The binder covered a largely hydrophobic stretch of the target, an LGFP repeat-containing protein, where aromatic and aliphatic side chains from helices and a connecting loop lay bordered by arginines. All structures and binding outcomes here were computed predictions, not laboratory measurements.

Target sequence: MNPTAVDADRPVRTVTWDDFRRALRFGTTGGIVEAIPAMTAKRAEHPEVGEPVGPAAEFPGGRYAREFERGTIIWTADAGAVCLHGMVRDIWVLLGGRSGRLGLPLGDVATDEASGGAEAVFEGGRVAWSAPGGPVVTFA

Starting binder, an 86-residue minibinder: SNMTLKELANFINEQLDKILDVPEKLSDEKSKDELIDIGKDLFKDLKKKVGKKAKKVPDMTDDLFDAIMNFLDKSFDLFKDFILSQ

Co-folded model of the target and the binder:
């Protein structure tokens, strides 16, 4: 079947009003009432990310994101609030951010006091940064 | 008097479900443009009701209020897309 007229006459429409109602849900369990306070607290830990660019927004799966001048905070039920900042965040953004192959962060950016480097683990891999070694991206 | 964040979330979801009944029942009688105009008024009214109830929530922050208002704005955008896709 092509996008031709036969398809307009025969396809059963799969999106109903009830389907739309189900898609149109304000967060409940582990939703906005947990996410926003956790993200606010996480931002307070990271004043270096600067001012918010806009409000926190929900994305599919009851997950939340907020953009800042120099960082991104993401909340999921599994990981809690996570702040991506510095070179790790910049590399992640360059590779497509949450829509890229790395997907979402699974935990906080870890800094290595000895090297001054940073790293984070993502759904699709790992990003590390250090001044001597530069970026290292490992896909899962 | 006071309202919890969870009670506010439940109110929002109950209201979303109820306000969608109106354009659904009129969907055989009204054009897409008319349904979108009806939805616009319903979502505007919902935002006002939510704003009033938010005043009763003791731990409401500006950040949380803005996130809720943004959700309601996006909900209307999704409603428009849904109607236009029908």

In this first lead, binder helices 1 and 3 ran from target Val33 and Ile36, past loop residue Phe26, to Phe20 and Trp17.

## Candidate 1

The Ile12Asp/Glu24Asp/Ala67Glu variant was predicted to bind less favorably than the current lead. Binder Ile12 had rested on target Phe26, Ala67 on Ile36, and Glu24 on Trp17 while pairing with Arg21. No reliable pose emerged, but placing carboxylates against hydrophobic side chains was plausibly costly.

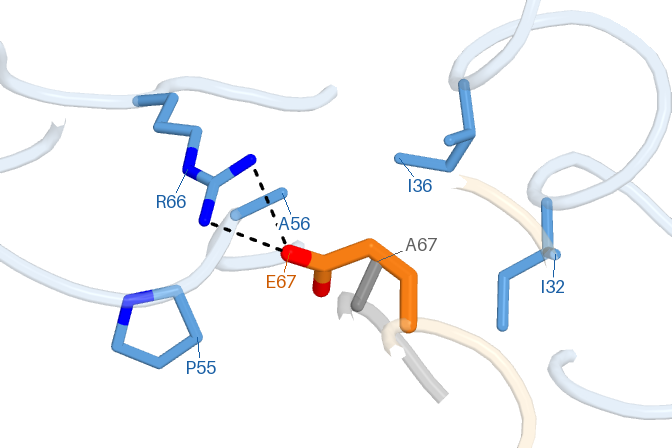
Ala67Glu, old side chain gray and new orange, with target residues including Ile32, Ile36 and Arg66 in blue. Dashes in these pictures mark polar contacts in a single prediction; the discussion ignores those that don't recur across predictions.

## Candidate 2

What Leu5Glu/Asn13Phe/Glu24Trp produced was weaker predicted binding. Binder Leu5 had touched target Val33, and Asn13 had hydrogen-bonded to the target's Phe26 backbone. The new pose was uncertain, although phenylalanine could not supply that bond, nor tryptophan the salt bridge to target Arg21.

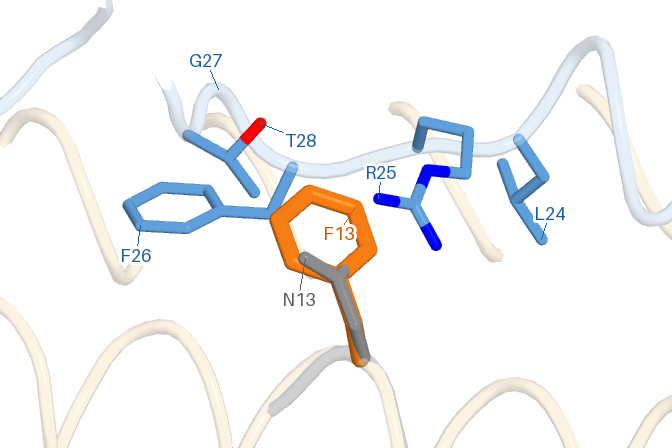
Asn13Phe, superimposed on the lead's pose, near target Arg25, Phe26 and Thr28.

## Candidate 3

For Leu20Phe/Pro23Phe/Phe71His, the computed verdict was roughly neutral, and the lead stayed. Binder Leu20 had contacted target Phe20 and Arg21, Pro23 had met Trp17, and Phe71 had lain against Arg25 and Phe26. The variant could not be placed confidently, leaving this tolerance unexplained.

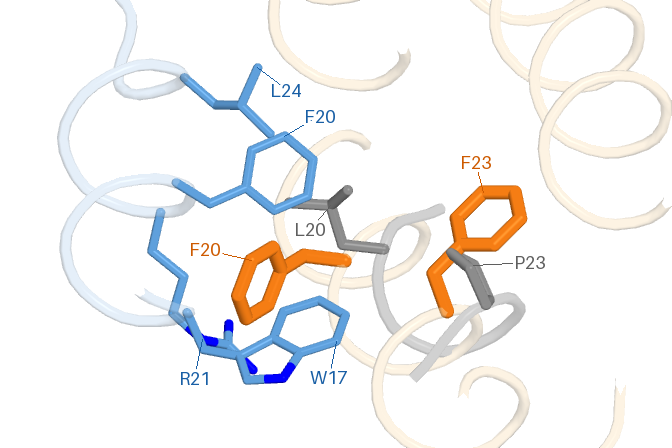
Leu20Phe/Pro23Phe beside target Trp17, Phe20, Arg21 and Leu24.

## Candidate 4

Given Leu5Met/Glu24Ser/Ala67Leu, the binder was expected to bind worse. Serine lacked the charge that had paired with target Arg21, and leucine may have crowded target Ile36 where alanine had fitted. Without a dependable pose, neither idea could be checked, nor methionine's fit on target Val33.

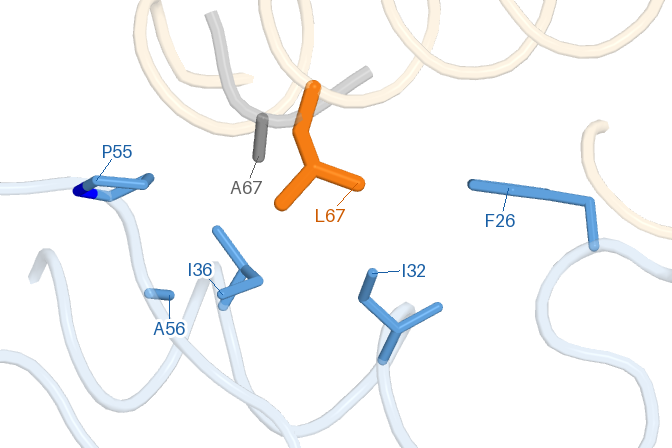
Ala67Leu near target Ile32, Ile36 and Pro55.

## Candidate 5

With Asn13Glu/Leu20Phe/Gln86Lys, predicted affinity declined from the current lead. Binder Gln86 had only grazed target Val15, so disturbing Asn13's bond to the target backbone or Leu20's packing on target Phe20 seemed likelier causes. The new contacts were unresolved.

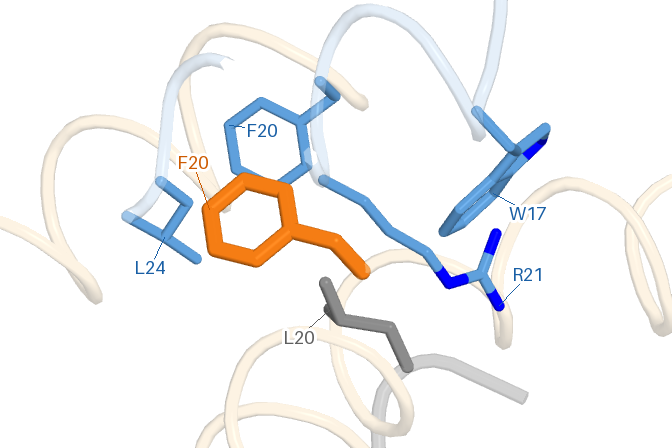
Leu20Phe, overlaid on the lead's pose, with target Trp17, Phe20, Arg21 and Leu24.

## Candidate 6

The Leu5Glu/Ser27Glu/Phe71Asn variant was predicted to bind more favorably and became the current lead. Binder Ser27 had scarcely reached target Trp17, whereas the longer glutamate lay against it and formed a hydrogen bond, as suits an indole NH. Binder Glu5 still touched target Val33, and Asn71 met Ile32 in place of Arg25 and Phe26.

Elsewhere, binder Leu20 gained target Trp17, while Ser75 lost Leu24. Fuller engagement of Trp17 may have helped, but no edit was isolated. Leu5Glu had also appeared in candidate 2, showing how little a group's outcome can say about one member.

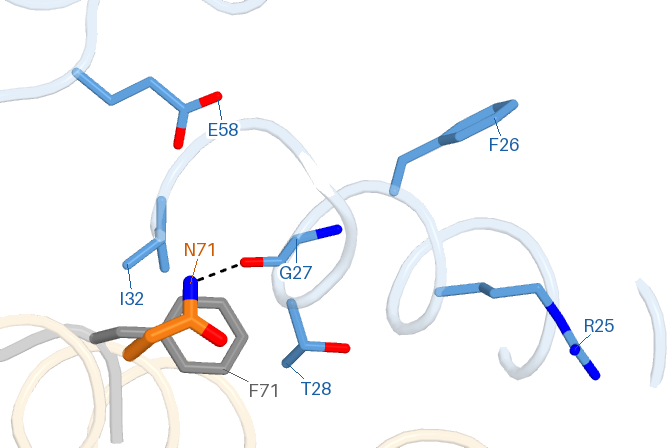
Phe71Asn among target Arg25, Phe26, Ile32 and Glu58.

## Candidate 7

Ala9Ile/Leu16Lys/Pro23Asn produced much tighter predicted binding, and all three edits were carried forward. Binder Ala9 had touched target Val33 in the lead, while the larger isoleucine reached Phe26 and Ile32. Binder Leu16 had only brushed target Leu24, but lysine packed against it and hydrogen-bonded to its backbone, a double role suited to a hydrocarbon stem tipped with an amine. Either change could have contributed.

Binder Asn23 kept proline's contact with target Trp17, Phe79 lost that ring, and Leu20 gained target Leu24.

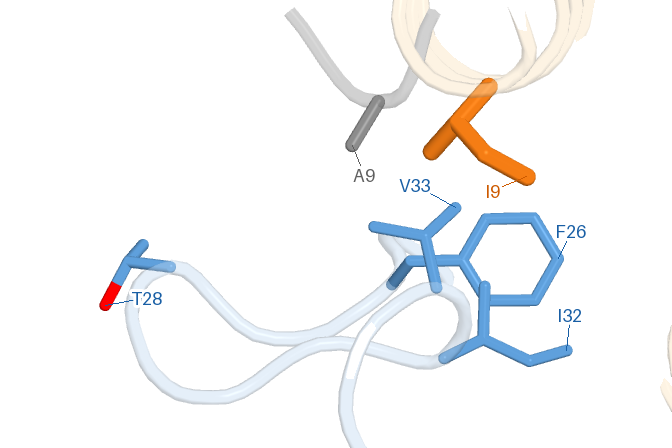
Ala9Ile with target Phe26, Thr28, Ile32 and Val33.

## Candidate 8

Asn13Val/Glu24Leu/Phe79Val was computed to destabilize binding. Binder Val13 touched target Thr28, giving up Arg25 and the Phe26 backbone bond. Binder Leu24 kept target Trp17 but lost the Arg21 salt bridge, while Val79 still met Phe20. Binder Ile9 and Ile12 also left target Phe26, and Ile83 left Trp17, suggesting that both polar anchoring and packing suffered.

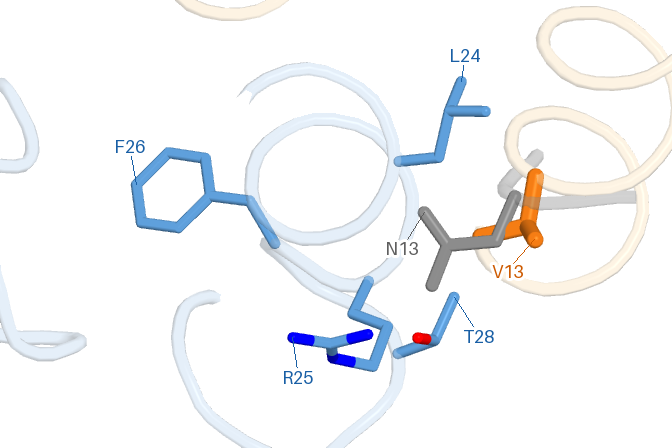
Asn13Val beside target Arg25, Phe26 and Thr28.

## Candidate 9

Given Glu5Lys/Glu27Ala/Lys52Ile, the binder was expected to bind about as before, and the lead stood. Binder position 5 touched target Val33 with either charge, and position 52 had no lasting contact. Ala27 gave up the hydrogen bond to target Trp17, suggesting that this bond was dispensable here, unless the other edits compensated.

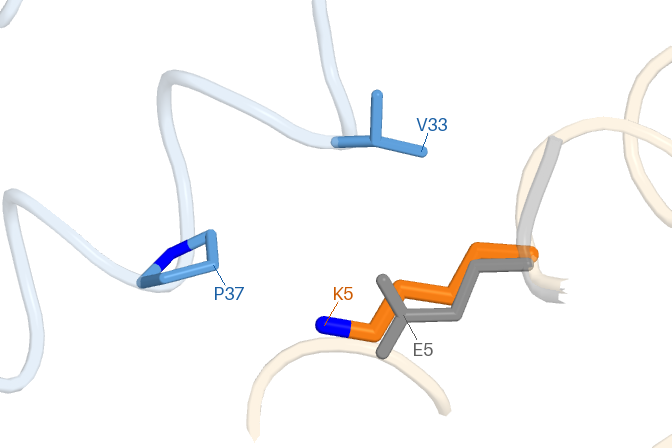
Glu5Lys near target Val33 and Pro37.

## Candidate 10

With Asn13Leu/Phe43Leu/Leu64Val, predicted affinity fell far below the current lead. No trustworthy pose resulted. Leucine could not reproduce Asn13's hydrogen bond to target Phe26, and valine offered less reach toward target Ile32 and Ile36. Binder Phe43 had hardly touched target Leu24, though it may have supported the fold.

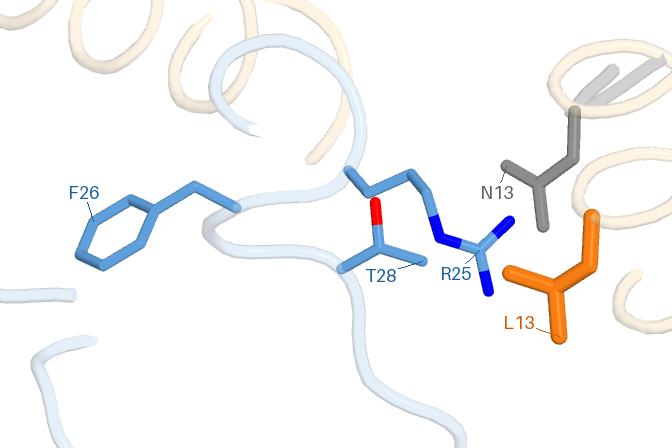
Asn13Leu with target Arg25, Phe26 and Thr28.

## Candidate 11

The Leu20Phe/Asn23Ala/Leu46Ile variant was computed to bind far less favorably. The binder's new phenylalanine retained target Trp17, Phe20, Arg21 and Leu24, Ala23 retained Trp17, and position 46 still had no steady partner. Binder Lys16 lost its packing on target Leu24 and Leu78 lost Phe20, while Phe79 regained Trp17. The bulkier ring may have displaced its neighbors, but the contacts did not explain so large a drop.

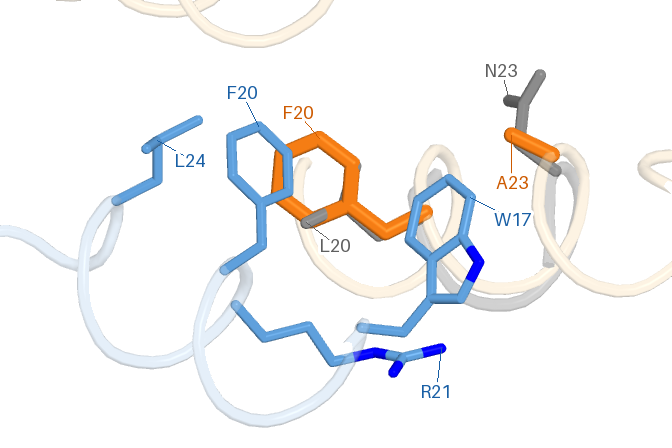
Leu20Phe/Asn23Ala against target Trp17, Phe20, Arg21 and Leu24.

## Candidate 12

What Lys16Glu/Asp21Thr/Phe82Leu produced was weaker modelled binding. Binder Glu16 lost lysine's bond to the target's Leu24 backbone, Thr21 lost aspartate's salt bridge with target Arg21, and Leu82 kept target Val15, Trp17 and Phe20 but not Thr16. A new hydrogen bond from binder Asn71 to target Tyr64 apparently did not offset these losses.

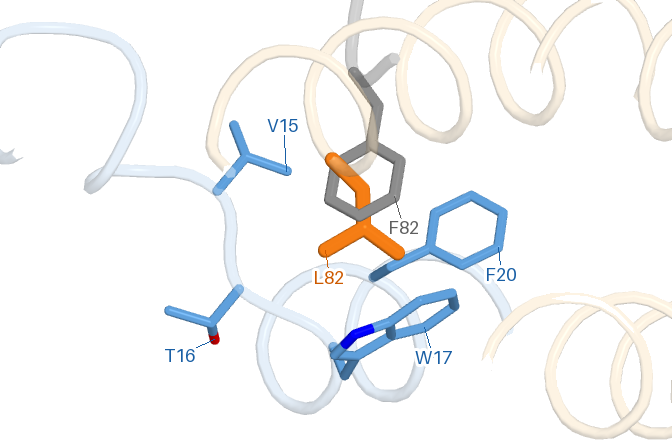
Phe82Leu beside target Val15, Thr16, Trp17 and Phe20.

## Candidate 13

For Asp63Ser/Phe82Lys/Ile83Leu, the computed verdict was strongly destabilizing. Binder Asp63 had bonded to target Thr40 and paired with Arg66, while Phe82 and Ile83 had covered Trp17. The pose was unreliable, but removing a salt bridge and bringing charge onto an aromatic patch were both plausible penalties.

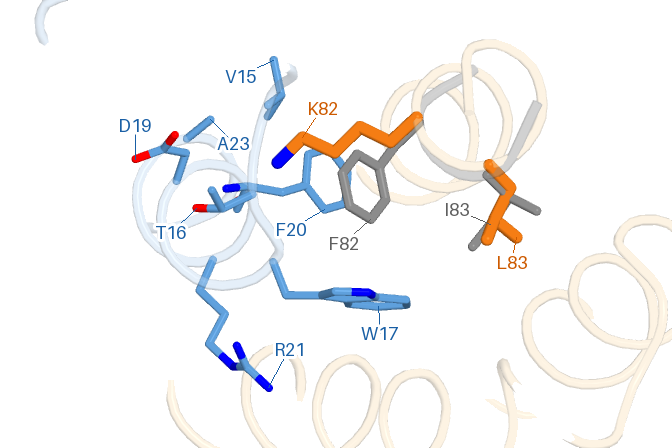
Phe82Lys/Ile83Leu, placed on the lead's pose, near target Val15, Trp17 and Phe20.

## Candidate 14

Given Ile12Tyr/Lys16His/Asp21Lys, the binder was expected to bind far worse. Its placement was uncertain. Binder Lys21 may have repelled aspartate's former partner, target Arg21, while histidine may have fallen short of the target's Leu24 backbone and tyrosine crowded its Phe26.

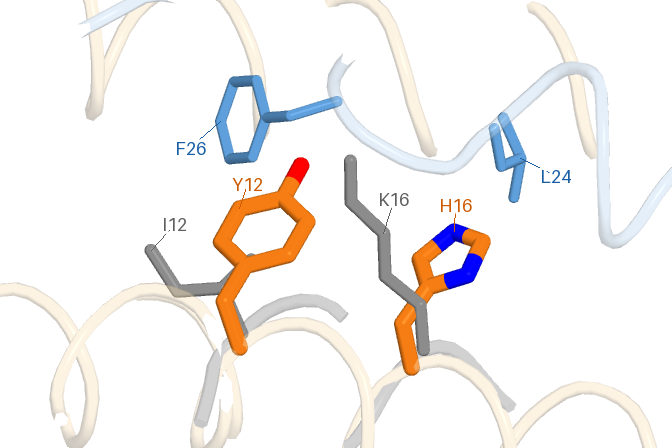
Ile12Tyr/Lys16His, overlaid on the lead's pose, with target Leu24 and Phe26.

## Candidate 15

With Ile9Phe/Ile12Leu/Asp17Gly, predicted affinity declined steeply. Both binder isoleucines had packed against target Phe26, and Asp17 had paired with Arg25. No firm pose was available, but the edits reshaped that packing surface and removed the charge, and glycine may also have loosened the helix.

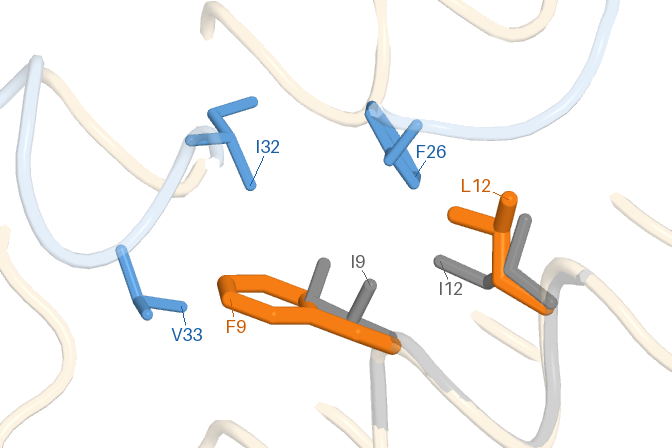
Ile9Phe/Ile12Leu, superimposed on the lead's pose, beside target Phe26, Ile32 and Val33.

## Candidate 16

The Gly39Ala/Leu42Ala/Leu64Phe variant was predicted to bind more favorably and became the current lead. Binder Phe64 kept leucine's contacts with target Ile32 and Ile36 and added Val33, which binder Glu5 released. Binder Phe79 regained target Trp17, and Gln86 reached Arg13. The ring may have covered the aliphatic patch better, although the helix 2 alanines, without steady target contacts, could have acted through the fold.

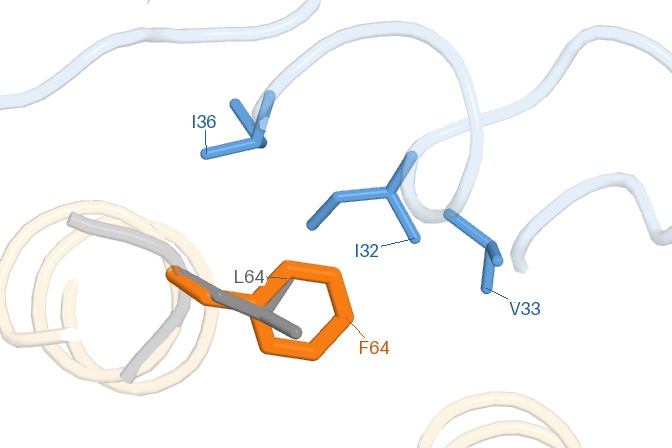
Leu64Phe against target Ile32, Val33 and Ile36.

## What the predictions favored

Candidate 16 was the best design overall, with far better predicted binding than the start. It carried Leu5Glu/Ala9Ile/Leu16Lys/Pro23Asn/Ser27Glu/Gly39Ala/Leu42Ala/Leu64Phe/Phe71Asn.

Final sequence: SNMTEKELINFINEQKDKILDVNEKLEDEKSKDELIDIAKDAFKDLKKKVGKKAKKVPDMTDDFFDAIMNNLDKSFDLFKDFILSQ

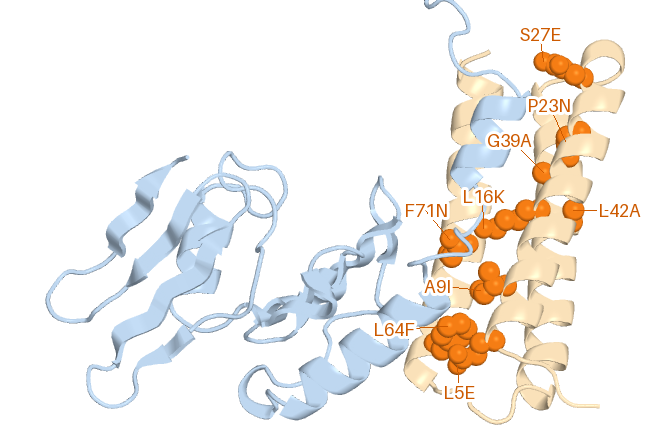
The final complex, with the target pale blue, the binder pale orange and side chains differing from the start as orange spheres.

The predictions favored fitted hydrophobic side chains along the interface: binder Ile9 and Ile12 on target Phe26, Phe64 and a small Ala67 on target Ile36, and Leu20, Phe79 and Phe82 around target Trp17 and Phe20. They also favored hydrogen-bond donors facing the target's backbone, namely binder Asn13 and Lys16. Acids suited the bordering arginines, with binder Asp17 facing target Arg25, Asp21 and Glu24 facing Arg21, and Asp63 facing Arg66. Binder positions 5 and 27 appeared more permissive.

Because edits came in groups, each preference remained an inference. Still, every candidate that replaced binder Ile12, Asn13, Asp21, Glu24, Ala67 or Phe82 was predicted to bind worse, and none with phenylalanine at position 20 improved. The predictions argued against removing the backbone bonds, neutralizing or reversing those acids, and putting charge at binder positions 12, 67 or 82.